Student: The target is a DUF86 domain-containing protein from the Terrabacteria group.

Target sequence: MCAKPSERNWKMRVEDILDCIDKINRYTAGMDFDVFRADGKTIDAVIRNLEIIGEAASHIPEEIQARYPDLGWFEMRGMHNIIIHEYFGVSLAIIWHTITKDLAPLVSGLNNILRDKT

Starting nanobody: QWQLVESGGGLVQAGGSLRLSCTASGFTLSKYITGWYRQTAGNEREWVAFIFPDDSTAYADSVKGRFTISRDNAKNTVYLQMNSLKPEDTAVYYCATFGKYYPGGTSWGQGTPVTVSS

The predicted pose of the binder on its target:
Amino acid sequence: MCAKPSERNWKMRVEDILDCIDKINRYTAGMDFDVFRADGKTIDAVIRNLEIIGEAASHIPEEIQARYPDLGWFEMRGMHNIIIHEYFGVSLAIIWHTITKDLAPLVSGLNNILRDKT
Amino acid sequence: QWQLVESGGGLVQAGGSLRLSCTASGFTLSKYITGWYRQTAGNEREWVAFIFPDDSTAYADSVKGRFTISRDNAKNTVYLQMNSLKPEDTAVYYCATFGKYYPGGTSWGQGTPVTVSS
């Protein structure tokens, strides 16, 4: 059966988040922090994908987020805040902590949402 | 009211050591990214070291191997152990907290001056 348009729209947001996580992982594969912070192109690409994650999560309805309360919705919606901290010297260390510690736990939960037929 | 109070600054000869303390009141320090910045006259603040809620740490290149950040959760206090001090470490040192995923977690101390004489 075809999904309702509103249901399809928010599942597309979940797919966008997963795509962004995959891109970040591919772009930073094999790097340590010293390599990452010296790579301006990779930094810019990571920042853009974190912004997309935050925007996509913010457009997923609260009732959907409430169905999966153990998933890190607060963290995903807040991804853009780690970029806009005005003390930019800190941003690279915080970004690196986010992409190495916080993204991987989201992947299985987000895939489960896409496989859920309800 | 949220407050951060730094202490432990002073005058020290090159090669010496100094330990800075930052004690929080009104909130639990270990829930936030906590770190040290420093500022020399006429320049912007630069980050020095961070400790994250998961106890991982990050250091600026200029202080790696010489400075150690740590946290005592029972005392709600973060420390910066500064060893092998150089005249270029002379600055006002500030303690700060950041909410990683929301803007409301930012706090700053008043600063503690450190002077390293040759």
């Amino acid at each position: 059966m075809c999904a309702k348009p509103s249901e399809r729209n928010w599942k597309m947001r979940v797919e966008d988040i997963l795509d962004c996580i995959d891109k970040i992982n591919r772009y930073t594969a094999g790097m340590d922090f010293d390599v990452f912070r010296a790579d301006g192109k990779t930094i810019d690409a990571v920042i853009r994908n974190l912004e997309i994650i935050g925007e996509a999560a913010s457009h997923i309805p609260e009732e959907i987020q409430a169905r999966y309360p153990d998933l890190g919705w607060f963290e995903m919606r807040g991804m853009h805040n780690i970029i806009i901290h005005e003390y930019f010297g800190v941003s690279l260390a915080i970004i690196w902590h986010t992409i190495t510690k916080d993204l991987a736990p989201l992947v299985s939960g987000l895939n489960n949402i896409l496989r859920d037929k309800t | 009211q949220w407050q951060l109070v730094e202490s432990g600054g002073g005058l020290v000869q090159a090669g010496g050591s100094l330990r800075l303390s930052c004690t929080a009141s009104g909130f639990t320090l270990s829930k936030y990214i906590t770190g040290w910045y420093r500022q020399t006259a006429g320049n912007e603040r630069e980050w020095v070291a961070f400790i994250f809620p998961d106890d991982s740490t990050a250091y600026a290149d200029s202080v790696k191997g010489r400075f150690t950040i740590s946290r005592d959760n029972a005392k709600n206090t973060v420390y910066l152990q500064m060893n092998s001090l150089k005249p270029e470490d002379t600055a006002v040192y500030y303690c700060a907290t950041f909410g990683k995923y929301y803007p409301g977690g930012t706090s700053w101390g008043q600063g503690t001056p450190v002077t390293v004489s040759s």

Tutor: Every structure and binding outcome here is a computed prediction, not a measurement.

Student: Numbering sequentially along each chain, the first step gives the nanobody p.Asp54Ser, p.Phe98Asp and p.Tyr101Gln. What happens?

Tutor: It ranks far worse. In the parent sequence, binder Asp54 hydrogen-bonds to target His97, binder Phe98 rests against target Tyr87, and binder Tyr101 covers target Phe74, Glu75, Gly78 and Met79. The variant cannot be placed reliably. Making CDR3's aromatic residues polar probably costs packing, but the substitutions cannot be judged separately.

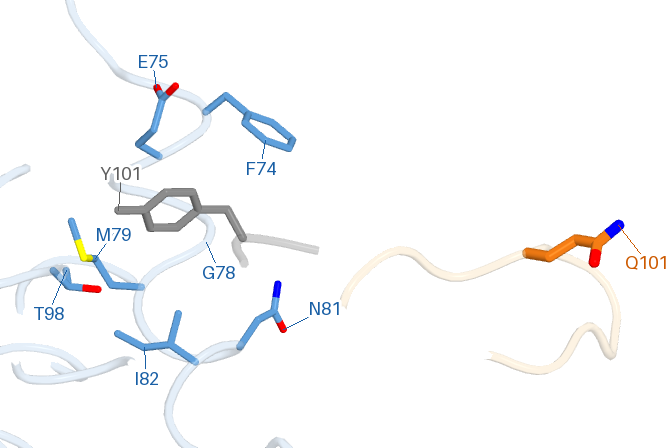
The p.Tyr101Gln variant is overlaid on the parent pose, with the old side chain gray, the new one orange, and target residues including Phe74 and Met79 blue. The close-ups each come from a single predicted structure, whose polar contacts are dashed; a bond that most other predictions lack is treated as absent in the text.

Student: What about p.Phe52Gly, p.Phe98Tyr and p.Lys100His?

Tutor: Predicted affinity decreases sharply, and the pose becomes uncertain. Glycine removes the CDR2 ring that lies against target Ile94 and His97. Histidine, shorter than lysine and mostly neutral, is unlikely to keep binder Lys100's salt bridge to target Asp102. Either loss could matter, as could the added hydroxyl at 98.

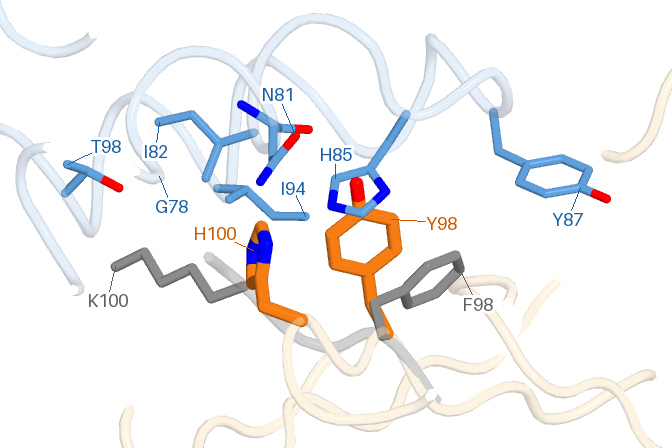
Overlaid on the parent pose, p.Lys100His and p.Phe98Tyr appear with target Ile82, Tyr87 and Ile94.

Student: And p.Tyr59Thr alone?

Tutor: It ranks about the same, so the parent sequence stays. Neither residue at this CDR2 position holds a steady contact with the target here. Elsewhere, binder Tyr37 loses touch with target Tyr87, at no evident cost.

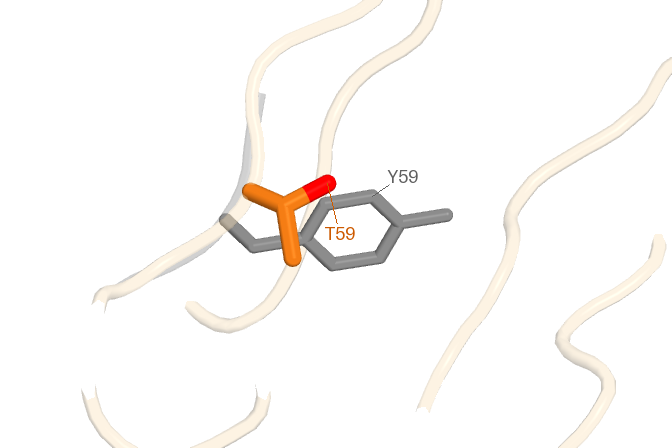
The p.Tyr59Thr site is shown, with no target residue near enough to draw.

Student: How does p.Asp54Leu fare?

Tutor: It is predicted to bind far worse, and no dependable complex emerges. Leucine is branched like aspartate, but its side chain cannot hydrogen-bond to target His97. Since this substitution stands alone, it suggests that the histidine needs a polar partner at this spot in CDR2.

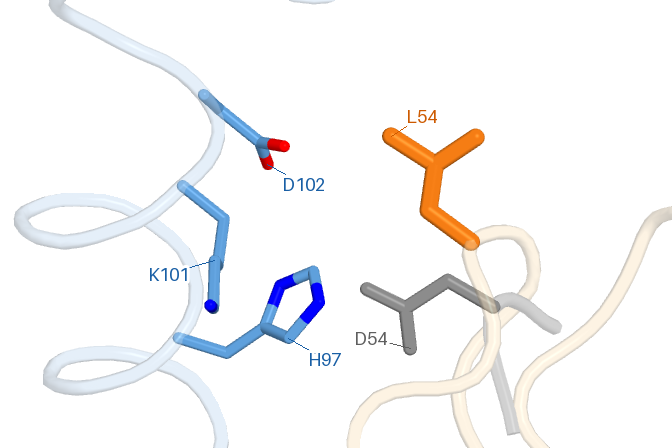
The p.Asp54Leu substitution appears beside target His97, Lys101 and Asp102.

Student: What does p.Phe52Thr do?

Tutor: It underperforms badly in silico, leaving the binding geometry unresolved. A small, partly polar threonine probably cannot cover the surface of target Ile94 and His97 as the phenylalanine ring does.

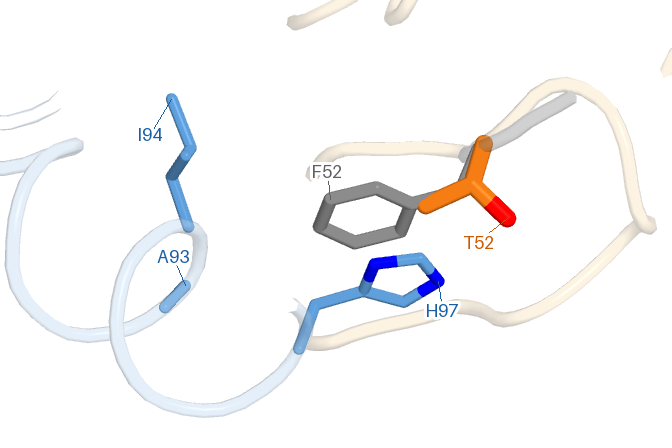
The p.Phe52Thr variant is laid onto the parent pose near target Ala93, Ile94 and His97.

Student: The next step pairs p.Tyr101Ser with p.Tyr102Ile. How does it compare?

Tutor: By the score it is far inferior. Both binder tyrosines lean on target Phe74, and Tyr101 also extends along that helix and hydrogen-bonds to target Asp102. The variant has no trustworthy placement, plausibly because so much aromatic surface is gone.

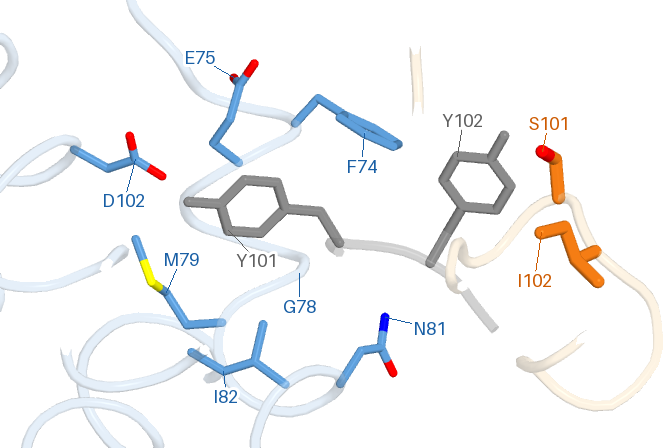
Superimposed on the parent pose, p.Tyr101Ser and p.Tyr102Ile appear with target Phe74, Gly78 and Met79.

Student: What follows from p.Lys100Gln?

Tutor: Predicted affinity is essentially unchanged, and the substitution is not kept. The lysine lies against target Ile94 and Thr98, hydrogen-bonds to His97 and Thr98, and pairs its charge with Asp102. Glutamine instead hydrogen-bonds to target Thr98 and Asp102, while binder Phe50 gains contact with target Ile94 and some framework packing is lost. A long, neutral hydrogen-bond donor apparently can stand in for the charge.

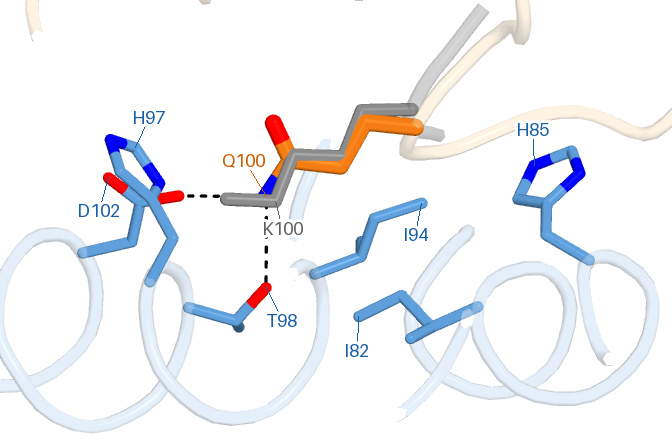
Target Ile94, His97, Thr98 and Asp102 are drawn around p.Lys100Gln.

Student: And p.Asp54Gln with p.Lys100Ile?

Tutor: That pair ranks far worse, with no credible docking. Isoleucine has no polar group to offer target Thr98 or Asp102, and glutamine changes both the reach and the charge of the residue facing target His97. Either could be responsible.

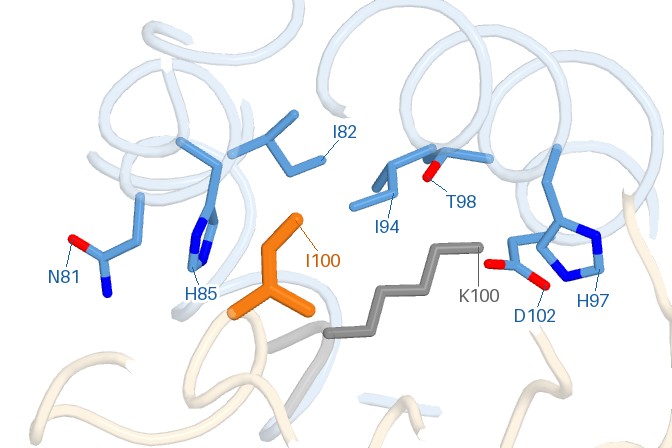
The p.Lys100Ile substitution is shown with target Ile94, Thr98 and Asp102.

Student: Suppose p.Phe50Tyr, p.Tyr101Arg and p.Tyr102Leu come together.

Tutor: Predicted affinity decreases, and the pose shifts. Binder residue 50 moves from target Val90 and Ala93 to Ala93 and Ile94. Binder Arg101 and Leu102 make no lasting contact, whereas the tyrosines cover the helix around target Phe74, and binder Lys100 loses its hold on target Ile94 and His97. A loosened CDR3 is a likely explanation.

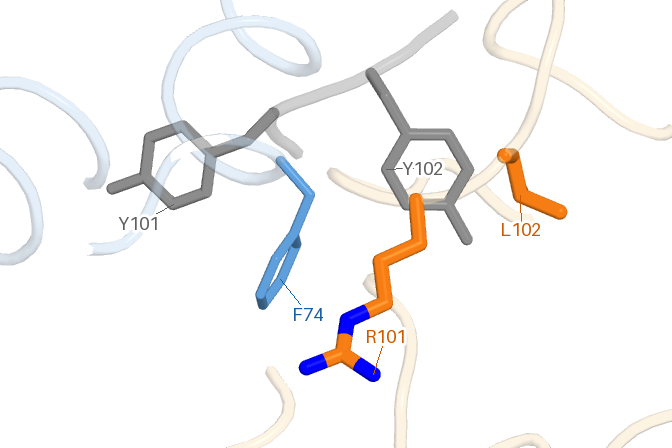
With the parent binder laid onto the new pose, p.Tyr101Arg and p.Tyr102Leu appear near target Phe74.

Student: What about p.Gly99Asn with p.Tyr101Phe?

Tutor: This variant ranks better and becomes the parent sequence. Binder Asn99 has no steady contact, losing glycine's backbone hydrogen bond to target His85. Binder Phe101 gives up target Phe74 and the hydrogen bond to Asp102, but keeps Glu75, Gly78, Met79 and its backbone bond to Asn81, and adds Ile82 and Thr98. Binder Tyr102 gains a hydrogen bond to the backbone of target Phe74. Without its hydroxyl, the ring at 101 may settle better on this largely nonpolar patch, though neither substitution is tested alone.

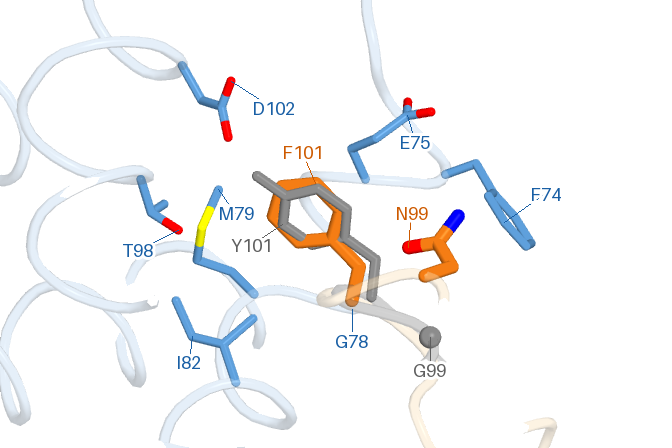
Both p.Tyr101Phe and p.Gly99Asn are shown with target Gly78, Met79, Ile82 and Thr98.

Student: On that background, what comes of p.Lys100Leu and p.Gly104Val?

Tutor: The design is predicted to bind far worse. Leucine still touches target Thr98 but lacks lysine's hydrogen bonds and its salt bridge to Asp102. Binder Tyr102 also loses a hydrogen bond to the backbone of target Gly78. Binder position 104 has no steady contact either way, although valine might restrict the loop's shape.

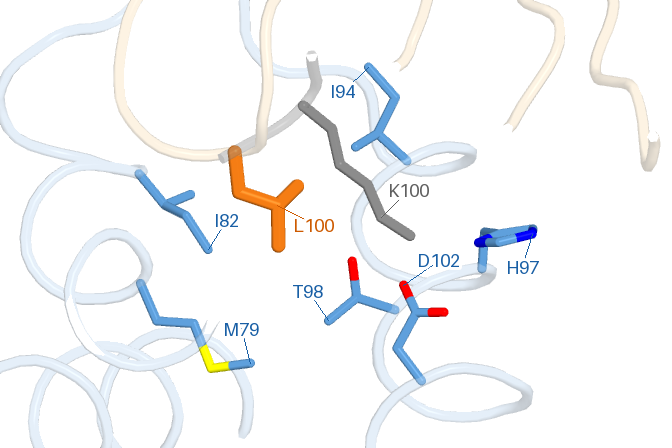
The p.Lys100Leu substitution appears among target Ile94, His97, Thr98 and Asp102.

Student: How about p.Phe101Ile and p.Tyr102Trp?

Tutor: They underperform heavily in silico, and the complex cannot be modelled with confidence. Isoleucine lacks the flat face that phenylalanine lays over target Gly78 and Met79. Tryptophan is bulkier than tyrosine and may be unable to reproduce its hydrogen bonds to the backbone of target Phe74 and Gly78.

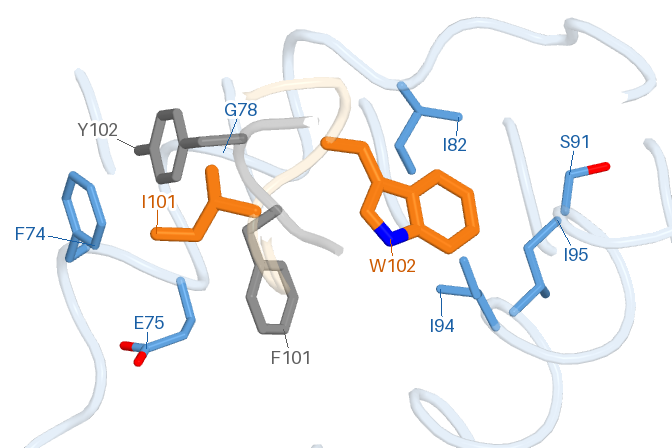
Target Phe74, Glu75, Gly78 and Ile82 accompany p.Phe101Ile and p.Tyr102Trp.

Student: What is the effect of p.Phe50Asn?

Tutor: Predicted affinity decreases steeply. The phenylalanine sits against target Ala93 and Ile94, whereas asparagine only grazes Val90. Binder Phe98 picks up contact with target Val90, but a short polar amide at 50 probably leaves this hydrophobic stretch of helix poorly covered.

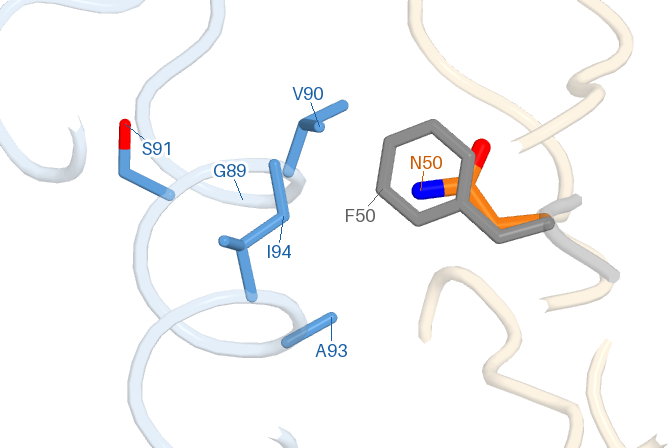
The p.Phe50Asn substitution is drawn with target Val90, Ala93 and Ile94.

Student: And the step combining p.Phe50Met, p.Ser56Trp and p.Phe98Leu?

Tutor: It outperforms the parent sequence in silico, and all three substitutions carry forward. Binder Met50 stays hydrophobic, contacting target Val90 and Ile94. Binder Trp56 trades serine's hydrogen bond to target His97 for broad contact with Phe33, Ala93, Trp96 and His97. Binder Leu98 only brushes target Ile94, where phenylalanine rests more fully. Elsewhere, binder Lys64 gains a salt bridge to target Asp34, and binder Pro103 meets target Ile84. The large indole on an aromatic patch is an appealing explanation, but its contribution is not isolated.

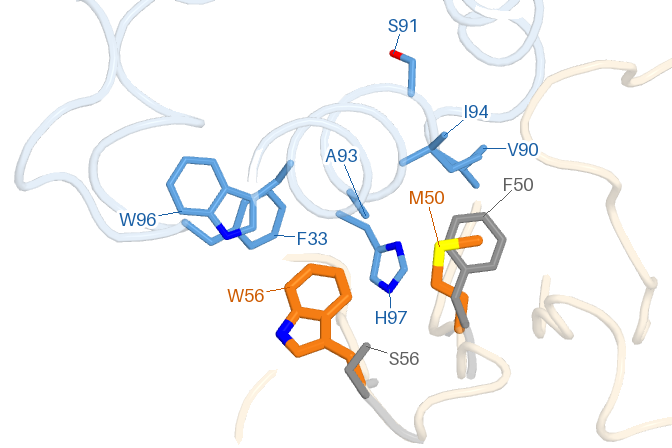
Both p.Phe50Met and p.Ser56Trp appear with target Phe33, Val90, Ile94, Trp96 and His97.

Student: What happens with p.Met50Phe, p.Phe52Ile and p.Thr57Ile?

Tutor: The result is far inferior by the score. Binder residues 50 and 52 both lose target Ile94, keeping Val90 and His97 respectively, and the salt bridge from binder Lys64 to target Asp34 disappears. Binder position 57 has no stable contact before or after. Reduced coverage of target Ile94 may be the main cost.

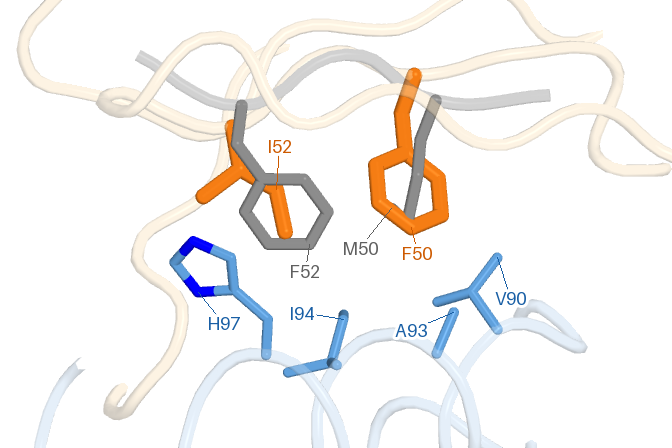
Target Val90, Ala93, Ile94 and His97 are shown beside p.Met50Phe and p.Phe52Ile.

Student: How do p.Phe52Trp and p.Lys100Phe do?

Tutor: They rank worse. Binder Trp52 keeps target Ile94 and His97, adding Ala93 and a hydrogen bond to His97. Binder Phe100 lies against target Ile82, Tyr87 and Ile94, but lysine's hydrogen bonds and salt bridge are gone. Binder Met50, Trp56 and Phe101 each lose some packing too. The new contacts seem not to repay those losses.

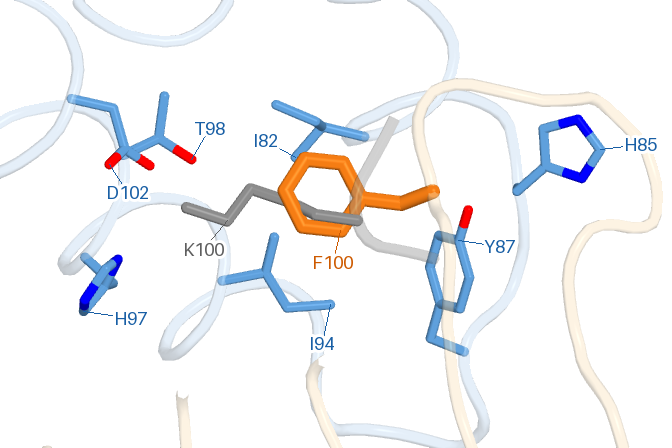
The p.Lys100Phe substitution is shown with target Ile82, Tyr87, Ile94 and Asp102.

Student: And p.Phe52Arg by itself?

Tutor: It is predicted to bind much worse, with no reliable pose. A flexible, charged side chain is presumably a poor replacement for a ring against target Ile94 and His97. This fits the results for variants carrying glycine, threonine or isoleucine here.

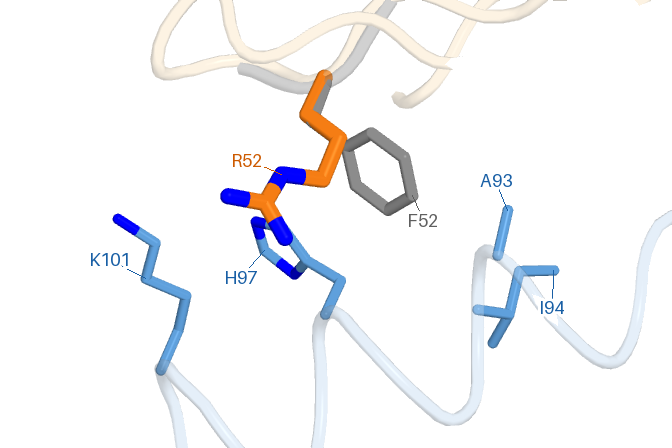
Laid onto the parent pose, p.Phe52Arg appears near target Ile94, His97 and Lys101.

Student: What about p.Asp54Trp with p.Asn99Gly?

Tutor: That step ranks far worse, and the binder's placement is uncertain. Binder Asn99 only skims target His85, and glycine restores the starting residue. Suspicion falls more on replacing the small acidic partner of target His97 with a bulky ring, since leucine alone at 54 is also very costly.

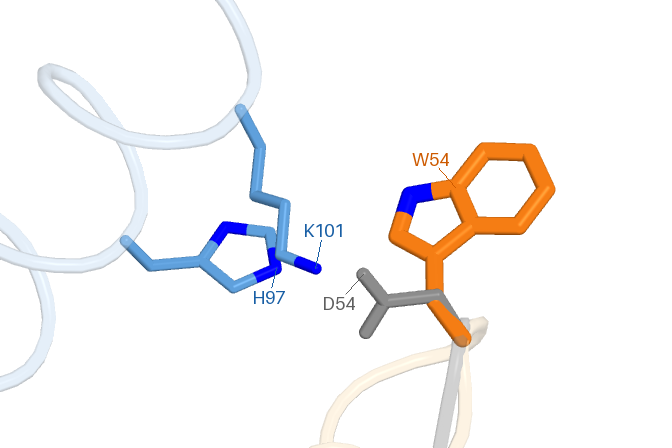
The p.Asp54Trp variant is overlaid on the parent pose beside target His97 and Lys101.

Student: How does p.Tyr59Phe compare?

Tutor: Predicted affinity increases, and the substitution is kept. In this background, both residues hydrogen-bond through their backbone to target Arg37. Binder Trp47 gains contact with target Tyr87, and binder Lys100 exchanges its hydrogen bond to target Thr98 for packing. These contacts do not clearly explain the gain.

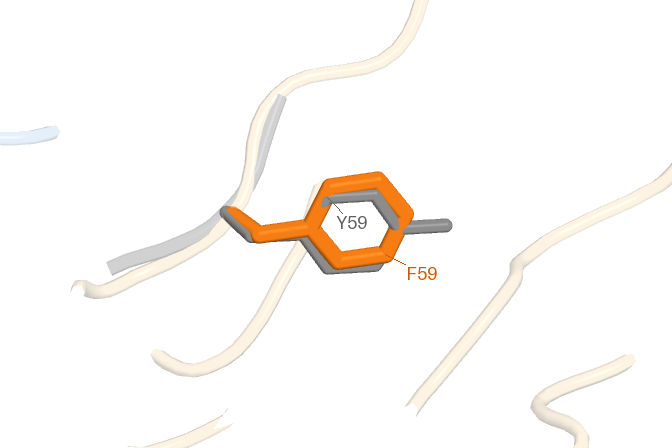
The p.Tyr59Phe site is shown, with no target residue within drawing range.

Student: Which design is best overall?

Tutor: That one, carrying p.Phe50Met, p.Ser56Trp, p.Tyr59Phe, p.Phe98Leu, p.Gly99Asn and p.Tyr101Phe. It ranks far better than the start, and its interface is predicted with confidence.

Its sequence is: QWQLVESGGGLVQAGGSLRLSCTASGFTLSKYITGWYRQTAGNEREWVAMIFPDDWTAFADSVKGRFTISRDNAKNTVYLQMNSLKPEDTAVYYCATLNKFYPGGTSWGQGTPVTVSS

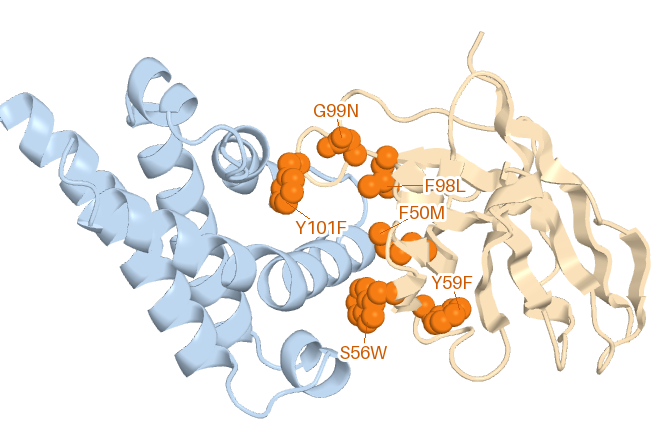
The whole final complex shows the target in pale blue and the binder in pale orange, with side chains that differ from the start as orange spheres.

Student: So what does this target want from a binder?

Tutor: The predictions favor hydrophobic cover for target Val90, Ala93 and Ile94, with polar partners alongside. In CDR2, that means methionine or phenylalanine at 50, phenylalanine at 52, and aspartate at 54 facing target His97. The best design also extends Trp56 toward target Phe33 and Trp96, and phenylalanine is preferred to tyrosine at 59.

In CDR3, they favor a long hydrogen-bond donor at 100, lysine or glutamine, reaching target Asp102. Binder Phe101 and Tyr102 supply rings for the target helix around Gly78. In the framework, Tyr37 and Trp47 meet target Tyr87, while Asp61 and Lys64 pair with target Arg37 and Asp34.

Single substitutions argue against asparagine at binder position 50, threonine or arginine at 52, and leucine at 54. Hydrophobic residues at 100 and nonaromatic ones at 101 also look best avoided, though that evidence comes only from combined substitutions.